Researcher: The target is an OmpR/PhoB-type domain from a Bacillota protein. Its site is a largely helical surface, bordered by loops and strands, with several threonines and basic side chains.

Target sequence: MNPVEIDKHIFYDPEQKKLICDHKTIELTPYQTKILDLLVKADGHVVLRKDLMIALWQTEQYIGAGTLTTHISRLRQKLKKETGTPIICTAKGKGYYVPQTVEK

Starting minibinder: SSSSSSSEAEADQALFLRLVAQLIEVGSEDQRRMLQIIRSPPDEPTPEEARILNRIPEEVVDQVEEELDEIWAEVERARRRRRQQ

Structure prediction before any mutation:
Amino acid sequence: MNPVEIDKHIFYDPEQKKLICDHKTIELTPYQTKILDLLVKADGHVVLRKDLMIALWQTEQYIGAGTLTTHISRLRQKLKKETGTPIICTAKGKGYYVPQTVEK
Amino acid sequence: SSSSSSSEAEADQALFLRLVAQLIEVGSEDQRRMLQIIRSPPDEPTPEEARILNRIPEEVVDQVEEELDEIWAEVERARRRRRQQ
Repeated sequence: MNPVEIDKHIFYDPEQKKLICDHKTIELTPYQTKILDLLVKADGHVVLRKDLMIALWQTEQYIGAGTLTTHISRLRQKLKKETGTPIICTAKGKGYYVPQTVEK
Repeated sequence: SSSSSSSEAEADQALFLRLVAQLIEVGSEDQRRMLQIIRSPPDEPTPEEARILNRIPEEVVDQVEEELDEIWAEVERARRRRRQQ
């Protein structure tokens, strides 16, 4: 299965769940990997905050938007540092998405 | 000077922390613990840590993310124009 091109020089391998930039694997935590995997597999569509929280922690009862935004902010900062772009965008009041670099 | 990308990440985290601190009304000890967690968030927060972070109102989360997203969206649009040229 081929890596998904997120941006020029930036690829995500859905089989190995690894982010690759300029042929280097970017180290992500398991939670950072789960977030990125869900967003990339959504193919540019918005993934709701509640869906991310359930996938990450199997509940939204004690985990809320404040916890999620902290993880998203940290992940975006890591991605900017490692690849030059935060990759992840916010859909105000809904959730997050990874823009498609190639339309179809 | 060669650590500019690390400095940008620290500046963005400081902005996130400042916005959260300005918009929440919690006691100084809870604020201190919250900011400490945000500065170095654990991958798997404990229920207590999650409860502290969840004291950030959803409206504040939306506002902070909107402000950060606007900054990043402008950078991303400029980057895309350069790549598409």

How do they meet?

Modeller: All structures and binding changes here come from a model that evaluates predicted interfaces, not from measurement. The binder's Asp12, in helix 1, pairs with target Lys80, while helices 2 and 3 lie against target Thr70 and Thr67. Helix 4 offers acidic side chains to target Arg49, Arg76 and Lys92. This design is our initial baseline.

Researcher: What does Asp43Ala do, in the loop between helices 2 and 3?

Modeller: It scores far above the start and becomes the baseline. The aspartate only grazes the target, whereas the alanine makes a backbone hydrogen bond with target Arg74. The pose shifts: binder Ile37 also bonds to Arg74, and binder Phe16 moves from target Ser73 to Gln77. Shedding an unpaired charge may let the loop settle differently.

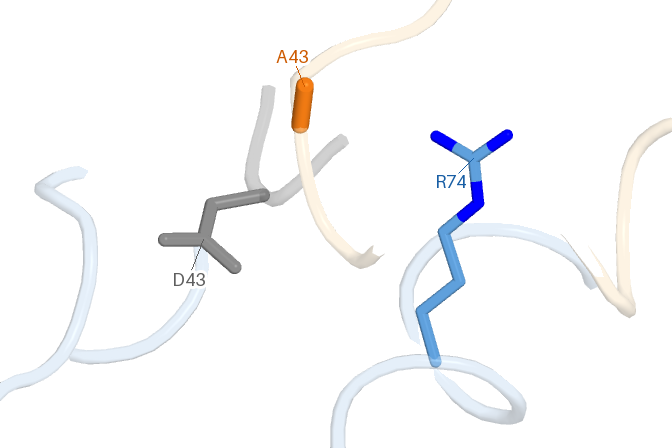
Asp43Ala beside target Arg74, with the old binder laid onto the new pose, the old side chain gray, the new one orange and the target's residues blue. Dashes in these pictures mark polar contacts in a single prediction; the text goes by what most predictions agree on, which may be fewer bonds.

Researcher: And Asp12Asn, in helix 1?

Modeller: That is computed to be strongly unfavorable, so Asp12 stays. The aspartate forms a salt bridge with target Lys80, and the variant has no reliable placement. Asparagine is similar in size but neutral, which suggests the charge matters.

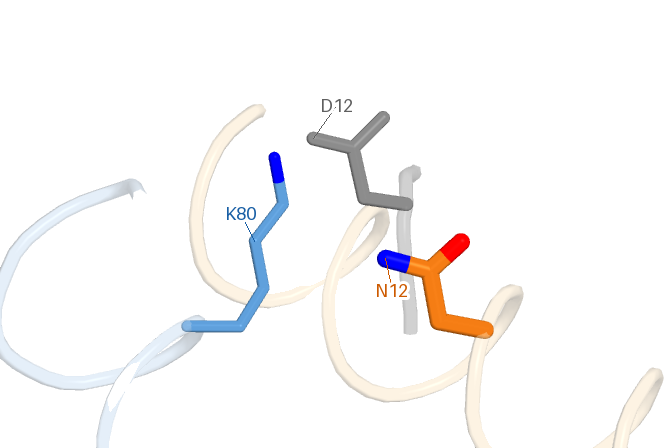
Asp12Asn near target Lys80, with the variant laid onto the earlier pose.

Researcher: What about Ala50Val/Leu53Arg/Asp69Phe, across helices 3 and 4?

Modeller: This step scores far below the baseline and is dropped. The binder sits differently, with Arg53 reaching target Lys50 and Ile54, where leucine covered Gly66, Thr67 and Thr70. Val50 loses alanine's faint contact, and Phe69 gives up a salt bridge to target Arg76 and a hydrogen bond to Thr90. No single edit can be blamed.

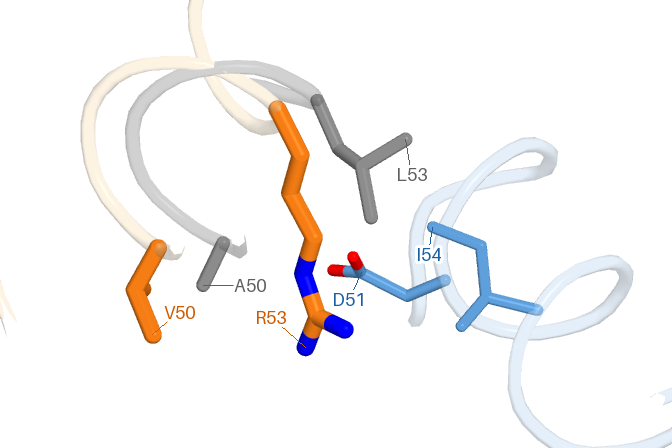
Leu53Arg and Ala50Val with target Asp51 and Ile54, the old binder laid onto the new pose.

Researcher: How does Phe16Met/Leu68Gln/Asp69Tyr fare, in helices 1 and 4?

Modeller: It is computed to be very unfavorable and is set aside. Met16 loses phenylalanine's packing on target Gln77, and Gln68 loses a marginal touch on Ser73. Tyr69 rests against target Pro86 in place of aspartate's polar links. As the pose shifts, binder Ile37 and Ala43 also lose their bonds to target Arg74, so the cost may be widely spread.

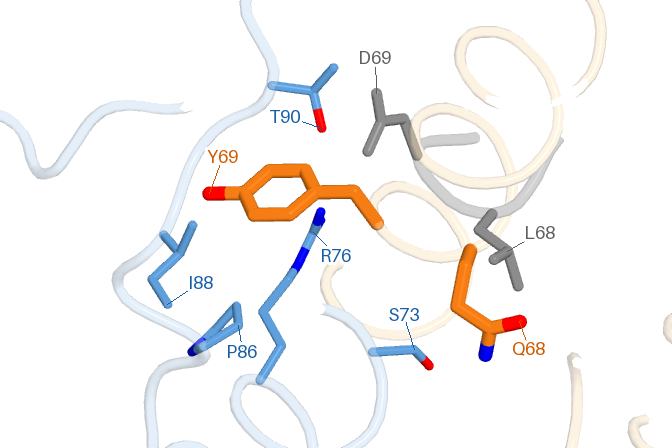
Asp69Tyr and Leu68Gln among target Ser73, Arg76, Pro86, Ile88 and Thr90.

Researcher: What happens with Ile37Asp, in helix 2?

Modeller: It scores far below the baseline, which keeps Ile37. Isoleucine has a backbone hydrogen bond with target Arg74, while the aspartate variant cannot be placed with confidence. An acid near arginine might seem attractive, but stripping water from it could cost more than it returns.

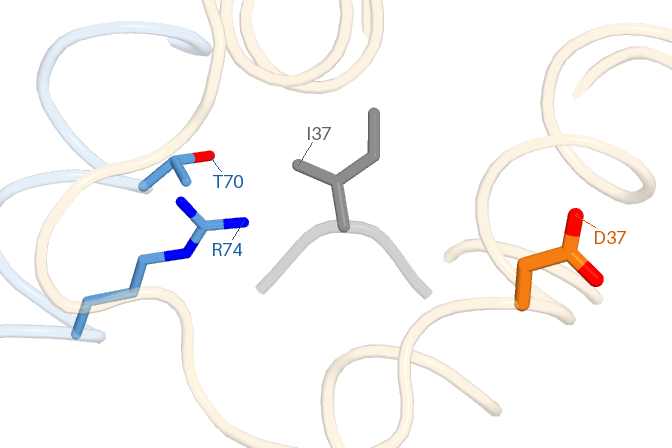
Ile37Asp near target Thr70 and Arg74, superimposed on the earlier pose.

Researcher: And Glu58Asn/Glu65Arg/Asp69Glu, all in helix 4?

Modeller: The combination is computed to be highly unfavorable and is discarded. Binder Glu58 and Glu65 normally pair with target Arg49, and Asp69 with target Arg76. The variant finds no dependable pose. Neutralizing one acid and reversing another plausibly spoils the charge match, though the edits aren't separated here.

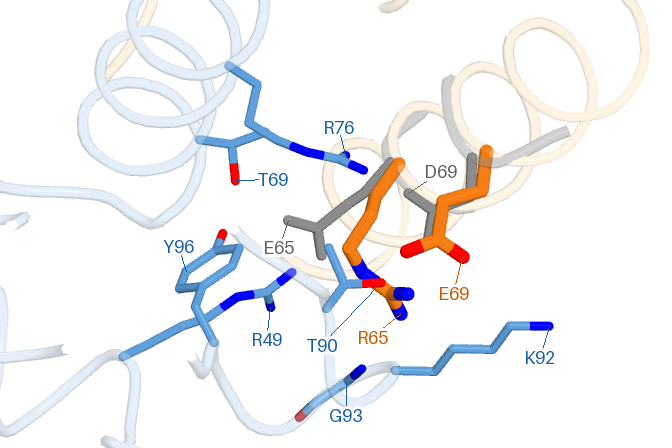
Glu65Arg and Asp69Glu on the earlier pose, with target Arg49, Thr69, Arg76, Thr90, Lys92, Gly93 and Tyr96.

Researcher: What about Leu53Ala, in helix 3?

Modeller: It scores above the baseline and is carried forward. Leucine touches target Gly66, Thr67 and Thr70, and alanine keeps only Gly66. Elsewhere, binder Met34 gains target Gly66, Ile37 replaces Ile38 against target Thr70, and Ser40 replaces Ala43 in bonding to target Arg74. A smaller side chain may let its neighbours fit better.

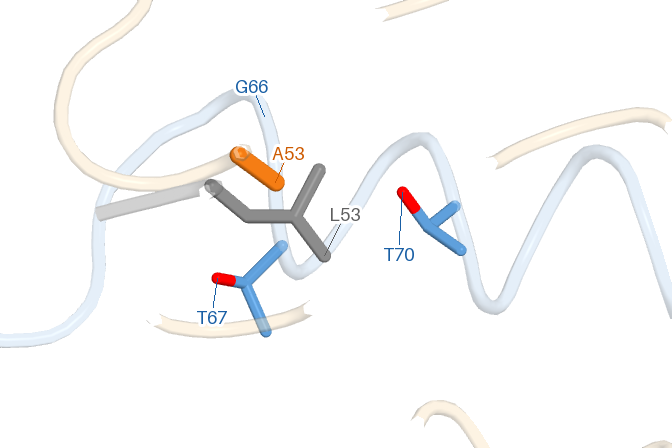
Leu53Ala with target Gly66, Thr67 and Thr70.

Researcher: What does the loop edit Glu44Asp do?

Modeller: It scores far below the new baseline and isn't adopted at this step. Glutamate lies against target Thr29 and Tyr31 and has a backbone hydrogen bond with Arg74. With the shorter acid, no convincing pose emerges. The contacts don't explain so large an effect.

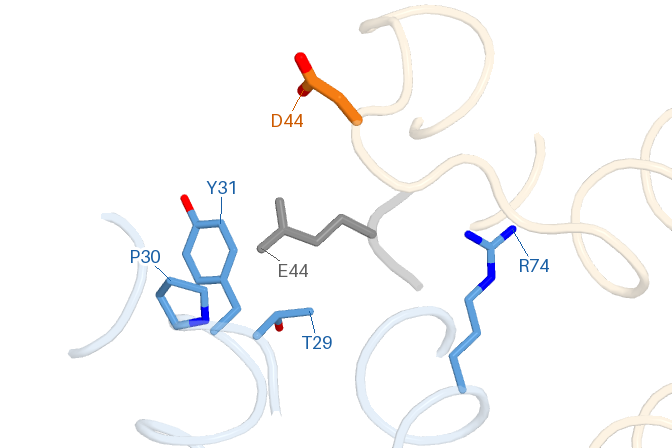
Glu44Asp laid onto the earlier pose, beside target Thr29, Pro30, Tyr31 and Arg74.

Researcher: And Glu59Ser, in helix 4?

Modeller: It scores about level with the baseline, so Glu59 remains. Neither side chain makes a lasting contact with the target, which fits the lack of change.

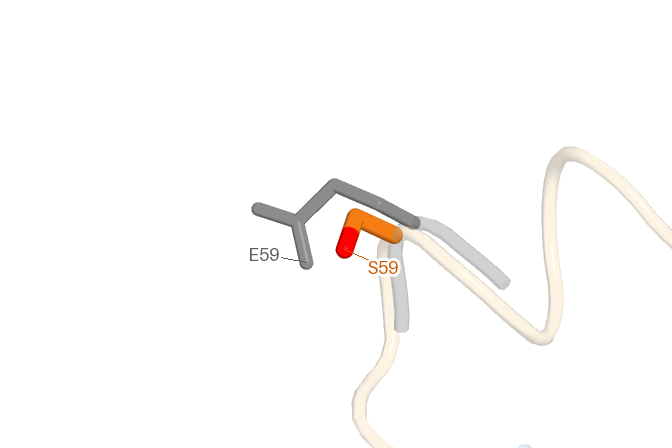
Glu59Ser, with no target residue near enough to draw.

Researcher: How does Glu65Arg do by itself?

Modeller: It is computed to be strongly unfavorable, and Glu65 stays. From helix 4, the glutamate forms a salt bridge with target Arg49 and hydrogen bonds with Thr69 and Tyr96. Arginine leaves the pose uncertain, probably because it brings a positive charge to Arg49 and cannot accept those hydrogen bonds.

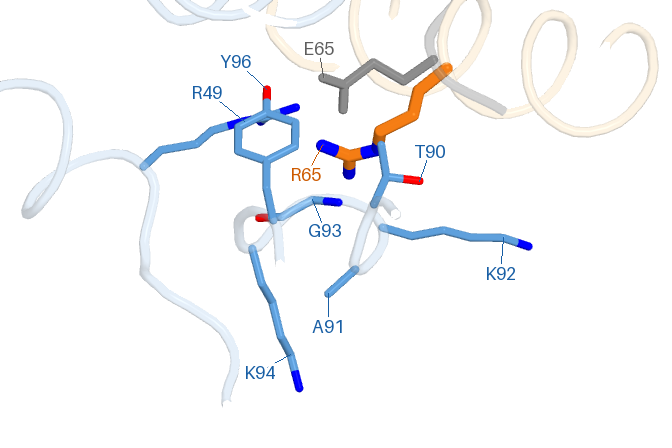
Glu65Arg on the earlier pose, with target Arg49, Thr90, Ala91, Lys92, Gly93, Lys94 and Tyr96.

Researcher: What about Arg79Asp, further along that helix?

Modeller: That scores far below the baseline and is rejected. Arg79 sits near target Lys80, so reversing its charge might be expected to relieve repulsion. Yet the aspartate finds no stable partner, and the binder takes a different pose. The contacts don't reveal why.

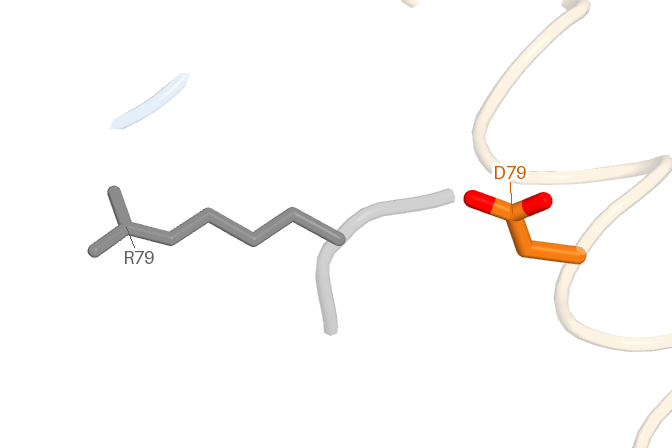
Arg79Asp, with the old binder laid onto the new pose and no target residue close enough to show.

Researcher: And Glu44Trp, back in the loop?

Modeller: It is computed to be very unfavorable and isn't kept. Tryptophan retains the contact with target Tyr31 and the backbone bond with Arg74, trading Thr29 for His71. Binder Asn54 also loses target Ile63. Added bulk or lost charge may matter more than these modest changes suggest.

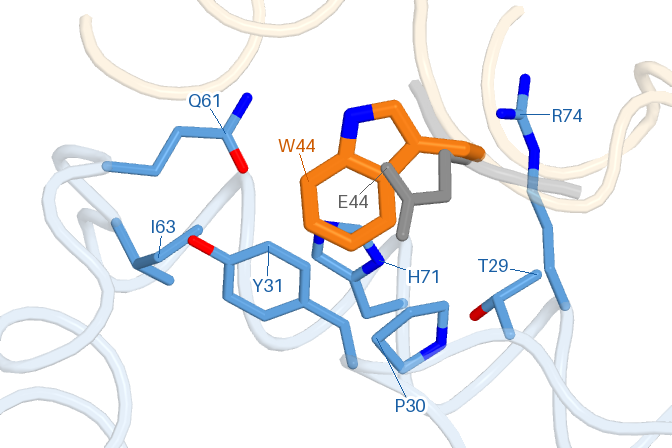
Glu44Trp among target Thr29, Pro30, Tyr31, Gln61, Ile63, His71 and Arg74.

Researcher: What comes of Gln13Glu/Glu49Thr/Ala50Gln, in helices 1 and 3?

Modeller: The set scores far below the baseline, which stands. In a different pose, Glu13 loses a faint contact with target Gln77, and Thr49 merely brushes target Ile63 where glutamate paired with Arg74. Gln50 meets target Gln61, replacing alanine's backbone bond with Thr67. The lost salt bridge is a plausible contributor, but it isn't isolated.

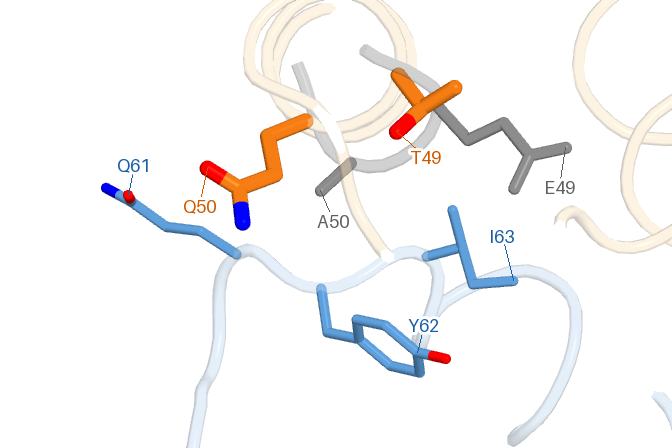
Ala50Gln and Glu49Thr with target Gln61, Tyr62 and Ile63, the old binder laid onto the new pose.

Researcher: And Arg39Leu/Pro42Asp/Glu49Trp, running from helix 2 through the loop to helix 3?

Modeller: These are computed to be highly unfavorable together, and none is retained. Position 39 stays peripheral, and position 42 keeps its backbone bond with target Arg74. Trp49 leans on target Thr70 and Arg74 but cannot form the salt bridge. Binder Glu44 loses target Tyr31 and Arg74, and Met34 loses target Gly66. The new packing apparently doesn't compensate.

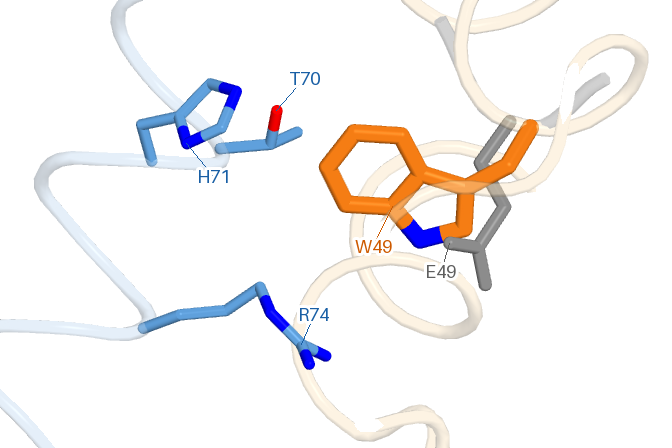
Glu49Trp with target Thr70, His71 and Arg74.

Researcher: What about Glu44Gln/Ala50Tyr/Glu65Tyr, in the loop and helices 3 and 4?

Modeller: It scores far below the baseline and is dropped. No trustworthy pose remains. The edits remove the acids facing target Thr29 and Arg49 and put a large ring where alanine meets target Thr67. Losing Glu65 could contribute, given the result for Glu65Arg.

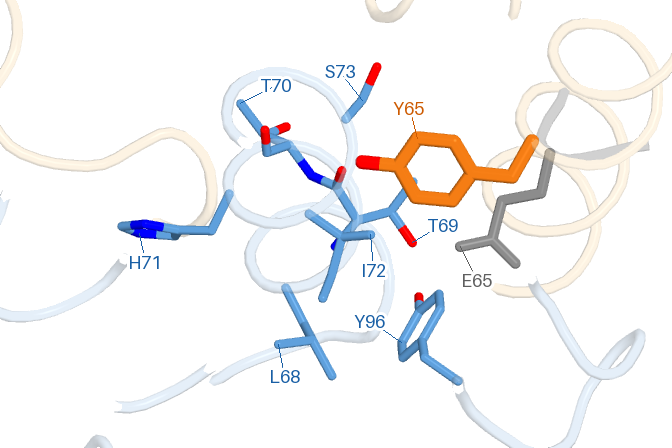
Glu65Tyr on the earlier pose, with target Leu68, Thr69, Thr70, His71, Ile72, Ser73 and Tyr96.

Researcher: How does Arg39Glu fare, in helix 2?

Modeller: It is computed to be unfavorable, so Arg39 stays. Arginine only skims target Gln77, and glutamate has no persistent contact. Binder Ser40 and Glu44 lose their backbone bonds with target Arg74, and Trp72 loses target Pro86, suggesting an indirect effect.

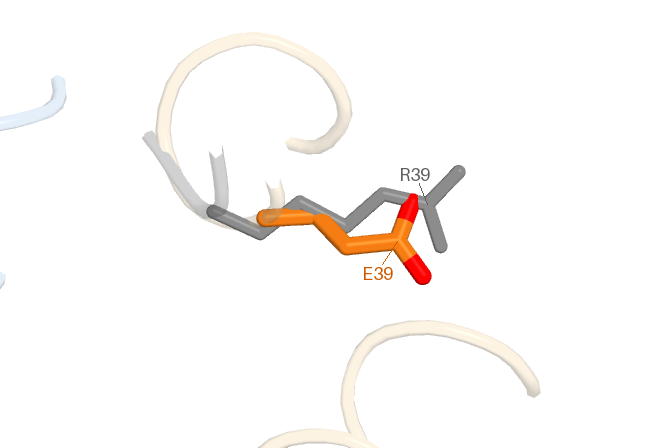
Arg39Glu, with the old binder laid onto the new pose and no target residue within drawing range.

Researcher: And Pro42Gln/Glu44Asp/Ala50Ile, in the loop and helix 3?

Modeller: This step scores above the baseline, and all three edits are kept. Positions 42 and 44 retain their backbone bonds with target Arg74, though binder Ser40 loses its own. Asp44 gives up target Tyr31 but gains a hydrogen bond to Thr29, and Ile50 packs against target Thr67 in place of a backbone bond. Glu44Asp alone scores far below the same baseline, so its effect depends on its companions. Perhaps removing proline frees the loop, or isoleucine steadies helix 3.

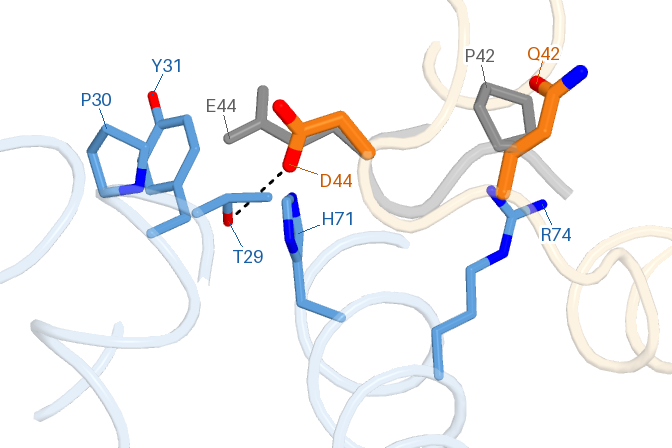
Glu44Asp and Pro42Gln with target Thr29, Pro30, Tyr31, His71 and Arg74.

Researcher: Which design is best overall?

Modeller: The one carrying Pro42Gln/Asp43Ala/Glu44Asp/Ala50Ile/Leu53Ala. It scores far above the start, and its interface is predicted with confidence.

Final sequence: SSSSSSSEAEADQALFLRLVAQLIEVGSEDQRRMLQIIRSPQADPTPEEIRIANRIPEEVVDQVEEELDEIWAEVERARRRRRQQ

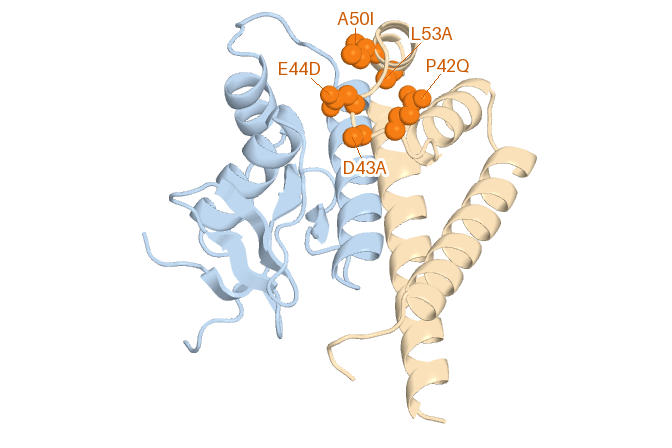
The whole final complex, with the target pale blue, the binder pale orange and side chains that differ from the start as orange spheres.

Researcher: So what does this target want from a binder?

Modeller: The predictions favor binder acids facing the target's basic residues: Asp12 and Glu76 at Lys80, Glu49 at Arg74, Asp69 at Arg76, and Glu58, Asp62 and Glu65 at Arg49. Single edits support Asp12 and Glu65, while the others rest on contacts or combined edits.

They also favor backbone hydrogen bonds with target Arg74 from binder positions 37, 42 and 44, and small alanines at 43 and 53. Nonpolar packing comes from binder Ile37, Ile50 and Val61 against the target's threonines, with binder Phe16 and Trp72 against target Gln77.

The changes to avoid are neutralizing or reversing the paired acids, putting tryptophan at binder position 44, and adding acids indiscriminately: at 37, 39 and 79 they are computed to be unfavorable despite the basic site. Aspartate at 44 is favored only in the design that also has Gln42 and Ile50, so those are best kept together.